Mutating a minibinder against a Bacteroidota acyltransferase

The target is an acyltransferase from Bacteroidota, possibly a single domain of it: MVNEAKYSTLGKNNKCKFFVSKNAELILGNNIGMSNVVIVATKSIIIGNNIMIGGGVTIVDSDFHSLNPCHWHTDEDEKNMVNSPVIINDNVFIGMDSIILKGVTIGNNVVIAAGSVVSKSIPENQIWGGNPAKFIRNNEIKS

The starting 90-residue minibinder is: GYKKTVNAIVEFKGKKLPAEVEFEVIDKGNGKYIAAILLVMNDNGTITIRRFESDKVSSEQQAREKAEKVKSIVEKEVVKAPDFQSLLNQ

Predicted complex (target, then binder):
Amino acid sequence: MVNEAKYSTLGKNNKCKFFVSKNAELILGNNIGMSNVVIVATKSIIIGNNIMIGGGVTIVDSDFHSLNPCHWHTDEDEKNMVNSPVIINDNVFIGMDSIILKGVTIGNNVVIAAGSVVSKSIPENQIWGGNPAKFIRNNEIKS
Amino acid sequence: GYKKTVNAIVEFKGKKLPAEVEFEVIDKGNGKYIAAILLVMNDNGTITIRRFESDKVSSEQQAREKAEKVKSIVEKEVVKAPDFQSLLNQ
């Protein structure tokens, strides 16, 4: 089910691992810096432009299992797992060792502090952090 | 295991685009399968990654032979991205 794909950022092998399921898609925009990042797309993960992703970050769009224990270790497990797309928009910084969970949309110009677990969508122009990640402050960006 | 990457030109959404295609023979416990992972480089610099899998193949040797055959076709011809599914099952 899960297979590895390699991705080079700026012409270098960064030891990132991309797992893309059958009938899933992974779309990567321009000017993305990442190394030692794991992305698991079981439905759809779309990453926009001008992105910095710290090492040890994991991005997933699935629970990978049903949340009902009666399904575990049976054919019902995969049938009842929840997949929900992840969208990361432009000019986003994701701090090292963070986890982006299923169904999250990250707005433009967002900063996610290192070691965060993002389980809720983040509006544009904000800084979030923690586990679970919560609003810290607005991201003041000058052009 | 069998894992080979080639550079190709694929037709994706009506455009002929450069792509990197990785072929791998995988074991799912119930049999052997061929995976093709396409890394398509769009005109605007974005990258689309798609995965196609064969139906179950009866042996490792047959899976390797089939993967090499498809790899050879992809090296020489422009293949539509959706057609990878049927190519892997020939």

All structures and binding effects here are predicted by computation, and none is measured experimentally.

The first mutant of the binder is Glu24→Arg/Ile37→Gln/Ile49→Gln. Ile49, on strand 4, rests against target Val20 and Leu26 and pairs its backbone with Leu26. Ile37 on strand 3 grazes target Ala5, while Glu24 on strand 2 has no lasting contact. The calculation strongly disfavors this mutant and gives no reliable binding pose. A polar amide probably suits the hydrophobic patch under position 49 poorly, though the other mutations may contribute.

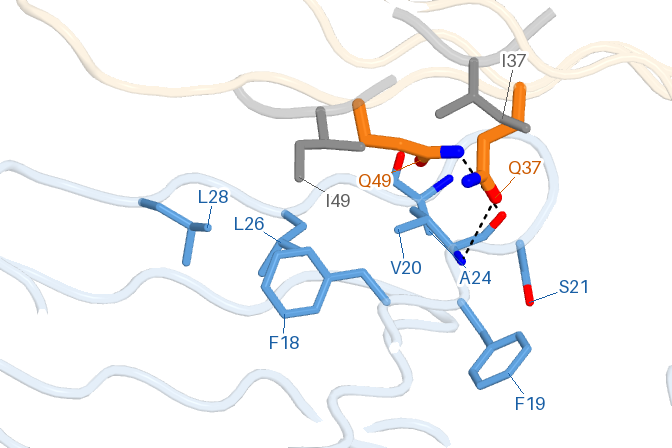
Ile49→Gln and Ile37→Gln are shown with old side chains in gray, new ones in orange, and target residues including Val20 and Leu26 in blue. In every panel, a dashed line is a polar contact in that particular model; only those that persist from model to model count as bonds in the text.

Ile26→Lys/Leu39→Phe/Arg50→Met, also made from the starting sequence, alters strands 2, 3 and 4. Of the old residues, only Arg50 steadily touches the target, at Glu25. The combination is predicted to be very damaging, and the binder cannot be placed with confidence. Losing a positive charge beside that glutamate is one plausible cause.

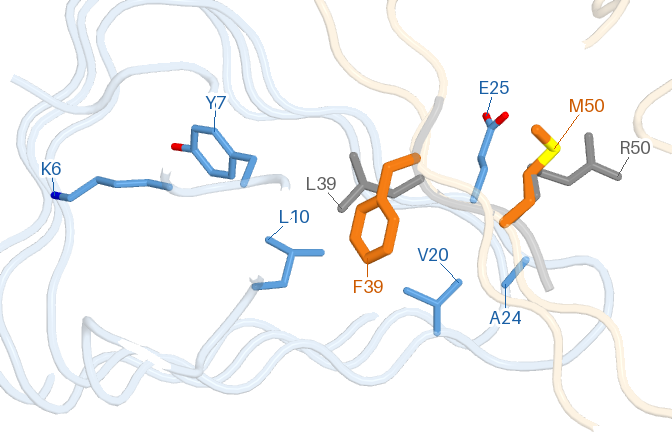
Leu39→Phe and Arg50→Met appear with target residues including Tyr7, Val20 and Glu25.

Lys13→Glu/Asn89→Asp changes a loop residue and a helix 2 residue, neither in regular contact with the target. It outperforms the start in silico and becomes the parent sequence. The new acidic side chains also stay off the target, but the pose shifts and binder Thr46 leaves target Gly29. The contacts do not explain the gain.

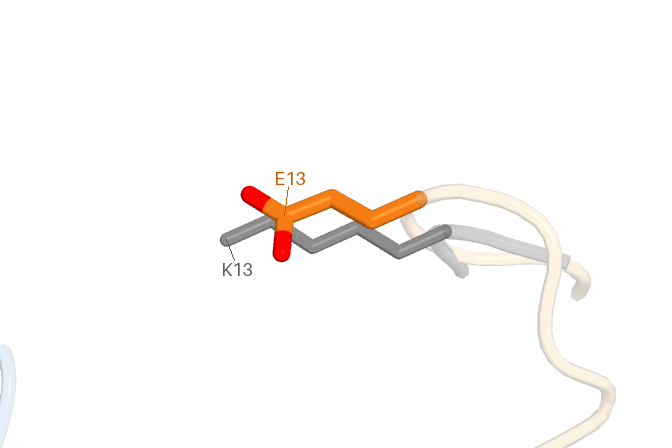
Lys13→Glu is shown, with no target residue near enough to draw.

In Glu20→His/Glu53→Tyr, Glu20 on strand 2 has no stable target partner, and Glu53 on strand 4 brushes target Lys22. The mutant underperforms the parent sequence in silico. His20 stays unengaged, while Tyr53 lies against target Glu4 and Lys22 and hydrogen bonds to the Glu4 backbone. As the pose moves, binder Arg51 gains a backbone hydrogen bond with target Asn23 but loses target Ser21. The added contacts may not repay that rearrangement.

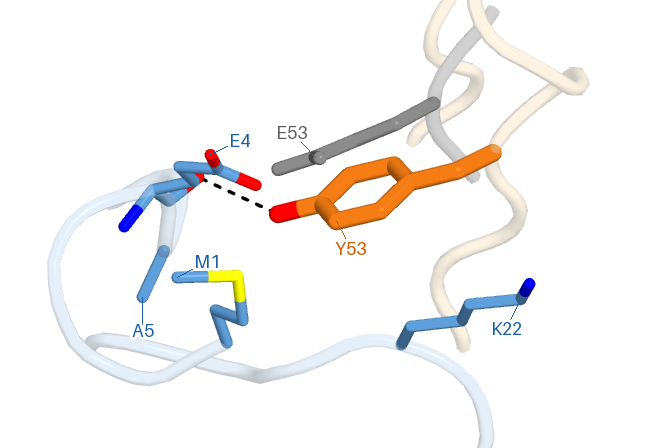
Glu53→Tyr is drawn with target Met1, Glu4, Ala5 and Lys22.

Ile47→Met/Arg51→Tyr lies entirely on strand 4. Ile47 leans on target Tyr7 and pairs its backbone with target Leu28, and Arg51 covers target Val20 and Ser21. The pair is predicted to diminish binding sharply. Met47 keeps the backbone bond but loses Tyr7, while Tyr51 keeps the arginine's partners and adds target Lys22. The binder shifts, its Thr46 regaining target Gly29 and its Thr48 losing target Ile27. Giving up a strand-favoring, beta-branched isoleucine could matter, as could losing the arginine.

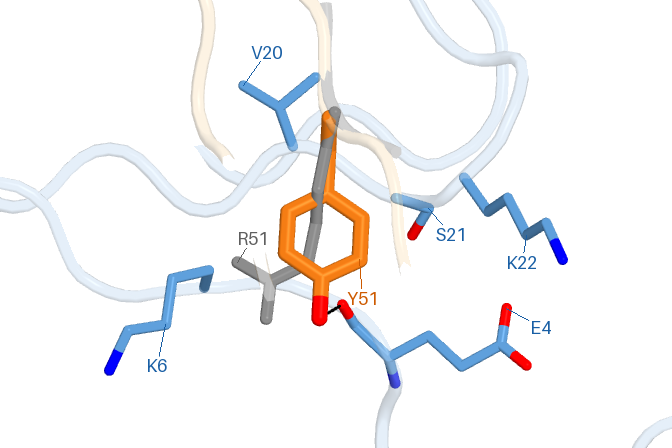
Arg51→Tyr is shown with target residues including Val20, Ser21 and Lys22.

Glu20→Phe/Ile49→Thr replaces a noncontacting glutamate and the isoleucine seated on target Val20 and Leu26. It is heavily disfavored by the calculation, and no dependable pose emerges. Threonine keeps the beta branch but is smaller and more polar, so branching alone is probably insufficient at position 49.

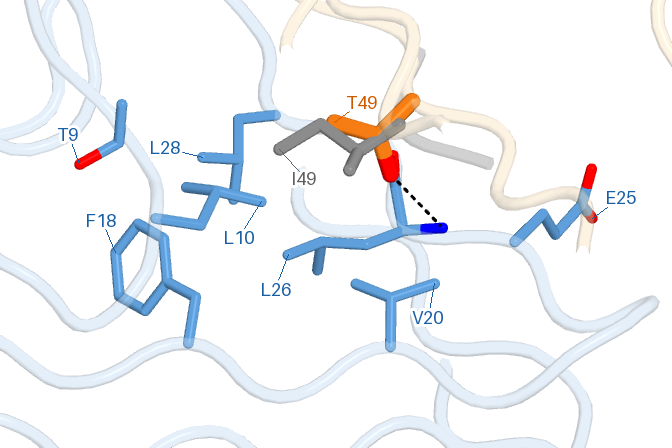
Ile49→Thr appears with target residues including Phe18, Val20 and Leu26.

Ile49→Glu/Glu53→Gln changes the same isoleucine over target Val20 and Leu26, plus the glutamate that skims target Lys22. Predicted binding is greatly diminished, with no trustworthy pose. Burying a carboxylate among hydrophobic side chains is costly, which makes Glu49 the likelier cause.

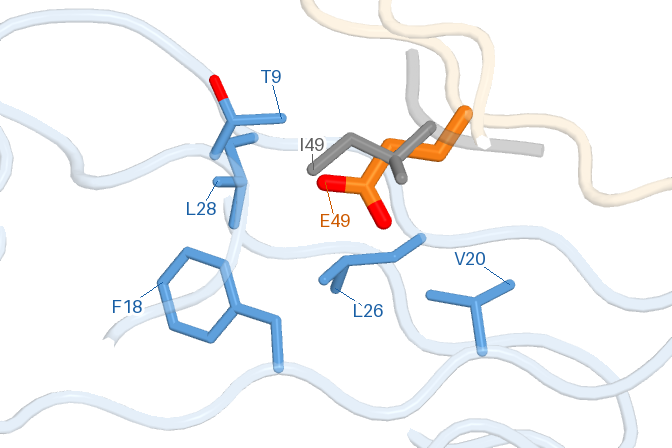
Ile49→Glu is overlaid on the parent sequence's pose, with target residues including Phe18, Val20 and Leu26.

Val6→Ile/Lys32→Tyr/Lys69→Arg affects strand 1, strand 3 and helix 1, all at positions without persistent target contact. This mutant underperforms by a wide margin in silico. The pose shifts, yet the new residues do not engage the target either, so the contacts offer no explanation.

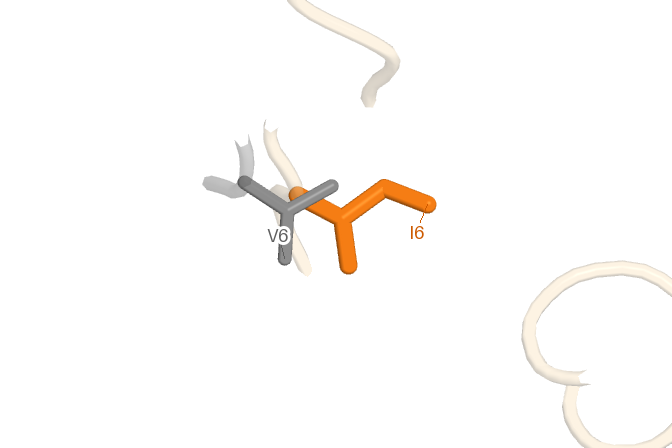
Val6→Ile is shown, with no target residue within drawing range.

Glu20→Met/Glu53→Lys removes two acidic side chains, the first unengaged and the second just reaching target Lys22. The calculation disfavors it strongly and leaves the pose uncertain. Repulsion between binder Lys53 and target Lys22 is a reasonable guess, although Met20 cannot be excluded.

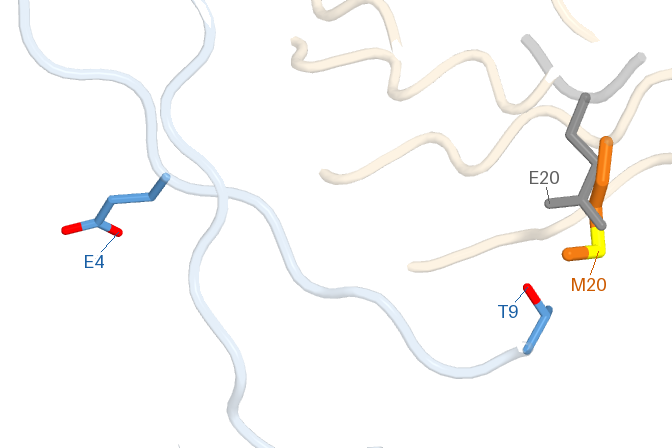
Glu20→Met is drawn with target Glu4 and Thr9.

In Glu22→Tyr/Leu39→Tyr/Arg51→Ile, Glu22 on strand 2 and Leu39 have no regular target partners, whereas Arg51 lies over target Val20 and Ser21. The set is predicted to be severely damaging. In a shifted pose, Ile51 retains both partners, Tyr22 grazes target Tyr7, and Tyr39 remains uninvolved. Both replacements of Arg51 preserve its packing yet occur in disfavored mutants, so its charge or flexible reach may matter, though neither is tested alone.

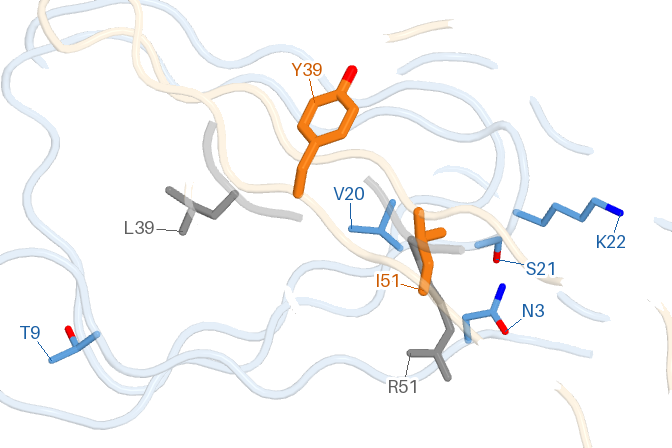
Arg51→Ile and Leu39→Tyr appear with target residues including Val20, Ser21 and Lys22.

Glu20→Trp/Leu39→His/Ile47→Val changes two noncontacting residues and the isoleucine that meets target Tyr7 and the Leu28 backbone. It greatly underperforms the parent sequence in silico and has no well-defined pose. Valine offers less packing surface, and a polar histidine might unsettle the binder's sheet, but these effects cannot be separated.

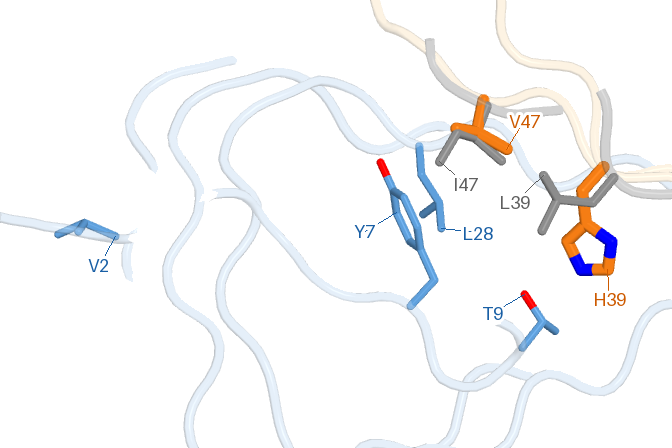
Ile47→Val and Leu39→His are shown with target Val2, Tyr7, Thr9 and Leu28.

Glu22→Asp/Gly45→Asn/Gln85→His involves only light contacts. Loop residue Gly45 skims target Leu28, Gly29 and Asn30, Gln85 on helix 2 brushes target Lys22, and Glu22 has no steady partner. The mutations are predicted to diminish binding. Asp22, Asn45 and His85 faintly touch target Tyr7, Asn30 and Lys22, respectively. Binder Thr46 regains target Gly29, while binder Thr48 loses target Ile27. Replacing the glycine may restrict the loop and disturb the adjoining strand.

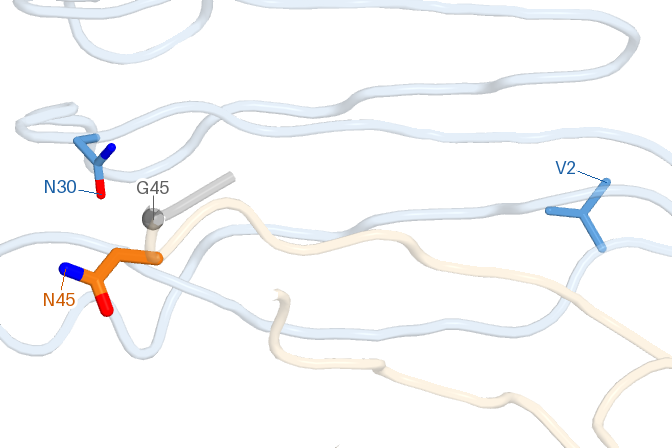
Gly45→Asn is drawn with target Val2 and Asn30.

Glu22→Met/Gly45→Trp again replaces the unengaged glutamate and the glycine beside target Leu28 to Asn30. The predicted damage is large, and no pose can be assigned reliably. An indole probably crowds a spot where the loop runs close to the target, consistent with the milder loss in the mutant carrying the smaller asparagine.

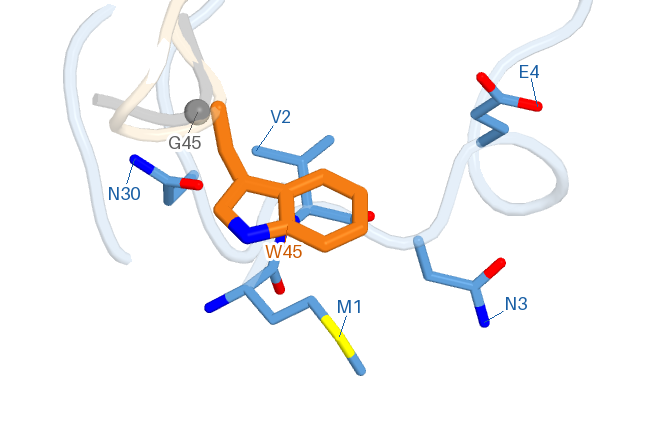
Gly45→Trp is overlaid on the parent sequence's pose, with target residues including Val2, Asn3 and Asn30.

In Glu20→Ile/Met41→Glu/Gln85→Glu, neither Glu20 nor Met41 on strand 3 holds a target contact, and Gln85 just reaches target Lys22. The calculation disfavors the mutant. Even so, Ile20 settles on target Ala5, Glu85 forms a salt bridge with Lys22, and a shift returns binder Thr46 to target Gly29. Glu41 finds no partner. An exposed salt bridge often contributes little, perhaps too little to offset a cost from the new charge on strand 3.

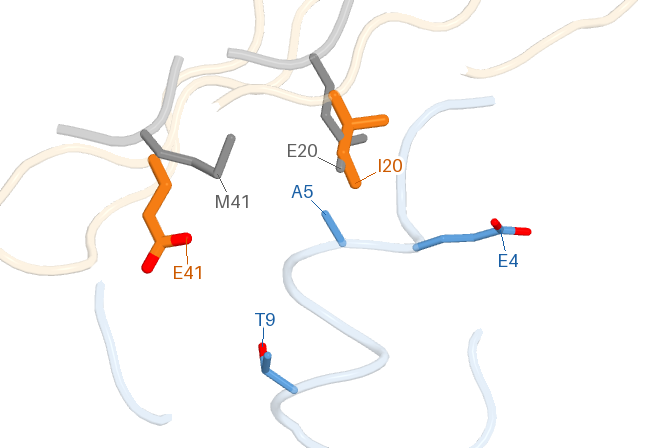
Glu20→Ile and Met41→Glu appear with target Glu4, Ala5 and Thr9.

Glu22→Met/Asn44→Ser/Thr48→Ile changes the noncontacting Glu22, a loop asparagine whose backbone hydrogen bonds to target Asn30, and the strand 4 threonine against target Ile27. It is predicted to be tolerated, with about the same binding, and is not carried forward. Ser44 and Ile48 preserve the old contacts, and Met22 adds one with target Asn3. A backbone bond can plausibly survive a side chain swap, and isoleucine keeps threonine's branched shape.

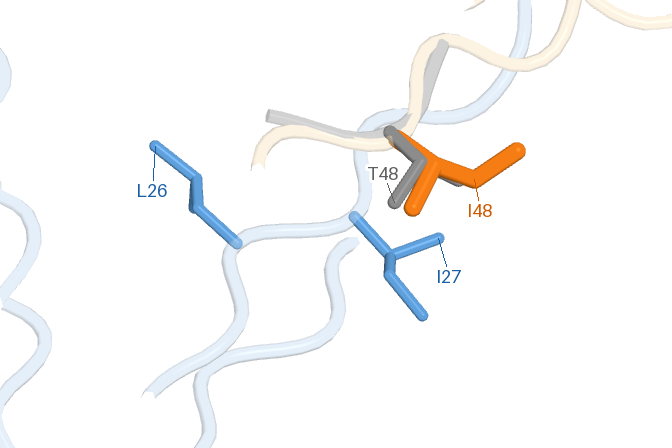
Thr48→Ile is shown with target Leu26 and Ile27.

In Glu20→Ala/Thr48→Ile/Ile49→Met, Glu20 is unengaged, Thr48 meets target Ile27, and Ile49 sits on target Val20 and Leu26. The mutant is predicted to boost binding and becomes the parent sequence. Met49 keeps both partners and the backbone bond to Leu26 while also reaching target Phe18. Ile48 stays on Ile27, Ala20 makes no lasting contact, and binder Arg51 gains a backbone bond with target Asn23. A longer, flexible, nonpolar side chain probably fills this patch better than isoleucine, without the burial penalty of glutamine, threonine or glutamate. Still, no mutant isolates its contribution.

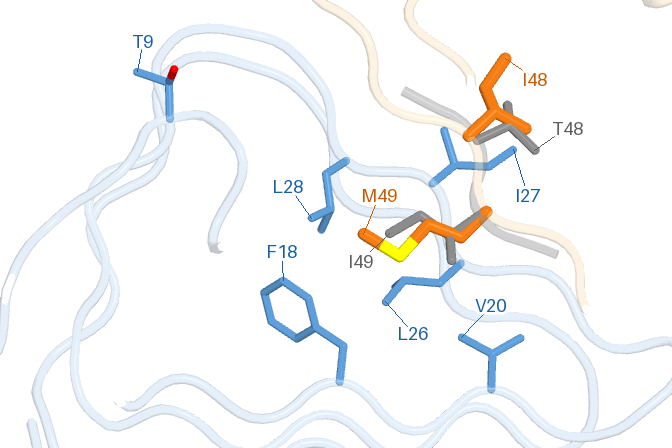
Ile49→Met and Thr48→Ile are drawn with target residues including Phe18, Val20, Leu26 and Ile27.

The best design overall carries Lys13→Glu/Glu20→Ala/Thr48→Ile/Ile49→Met/Asn89→Asp. It far outperforms the start in silico and has a confidently predicted interface.

Its sequence is: GYKKTVNAIVEFEGKKLPAAVEFEVIDKGNGKYIAAILLVMNDNGTIIMRRFESDKVSSEQQAREKAEKVKSIVEKEVVKAPDFQSLLDQ

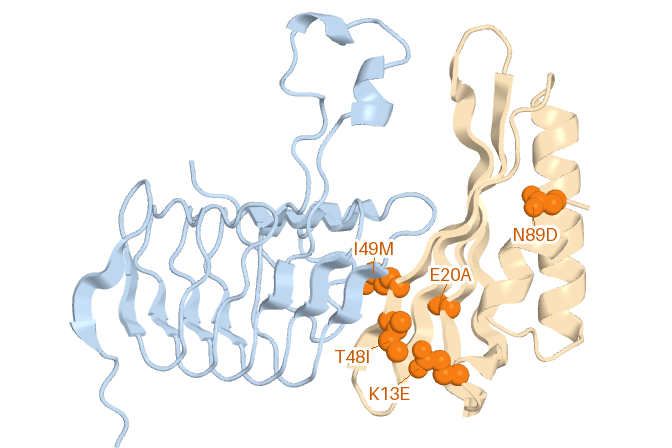
The whole final complex shows the target in pale blue, the binder in pale orange, and side chains that differ from the start as orange spheres.

For this target, the predictions favor a binder strand paired along the target's Glu25 to Leu28 strand. The backbones of binder residues 47, 49 and 51 bond to target Leu28, Leu26 and Asn23, and that of residue 44 bonds to target Asn30. At the center, binder position 49 does best with a hydrophobic side chain long enough to span target Phe18, Val20 and Leu26, with binder Leu38 also covering Val20.

Around that center, the favored binder keeps Ile47 and has a beta-branched residue at 48 against target Ile27. Its Arg50 forms a salt bridge with target Glu25, its Arg51 lies along target Val20 to Lys22, and its Glu53 rests on that lysine. Since every mutant combines changes, the warnings are tentative, but the predictions argue against polar residues at 49, replacing Ile47 or either arginine, bulk at Gly45, and positive charge at 53. Extra contacts at the rim do not by themselves ensure better predicted binding.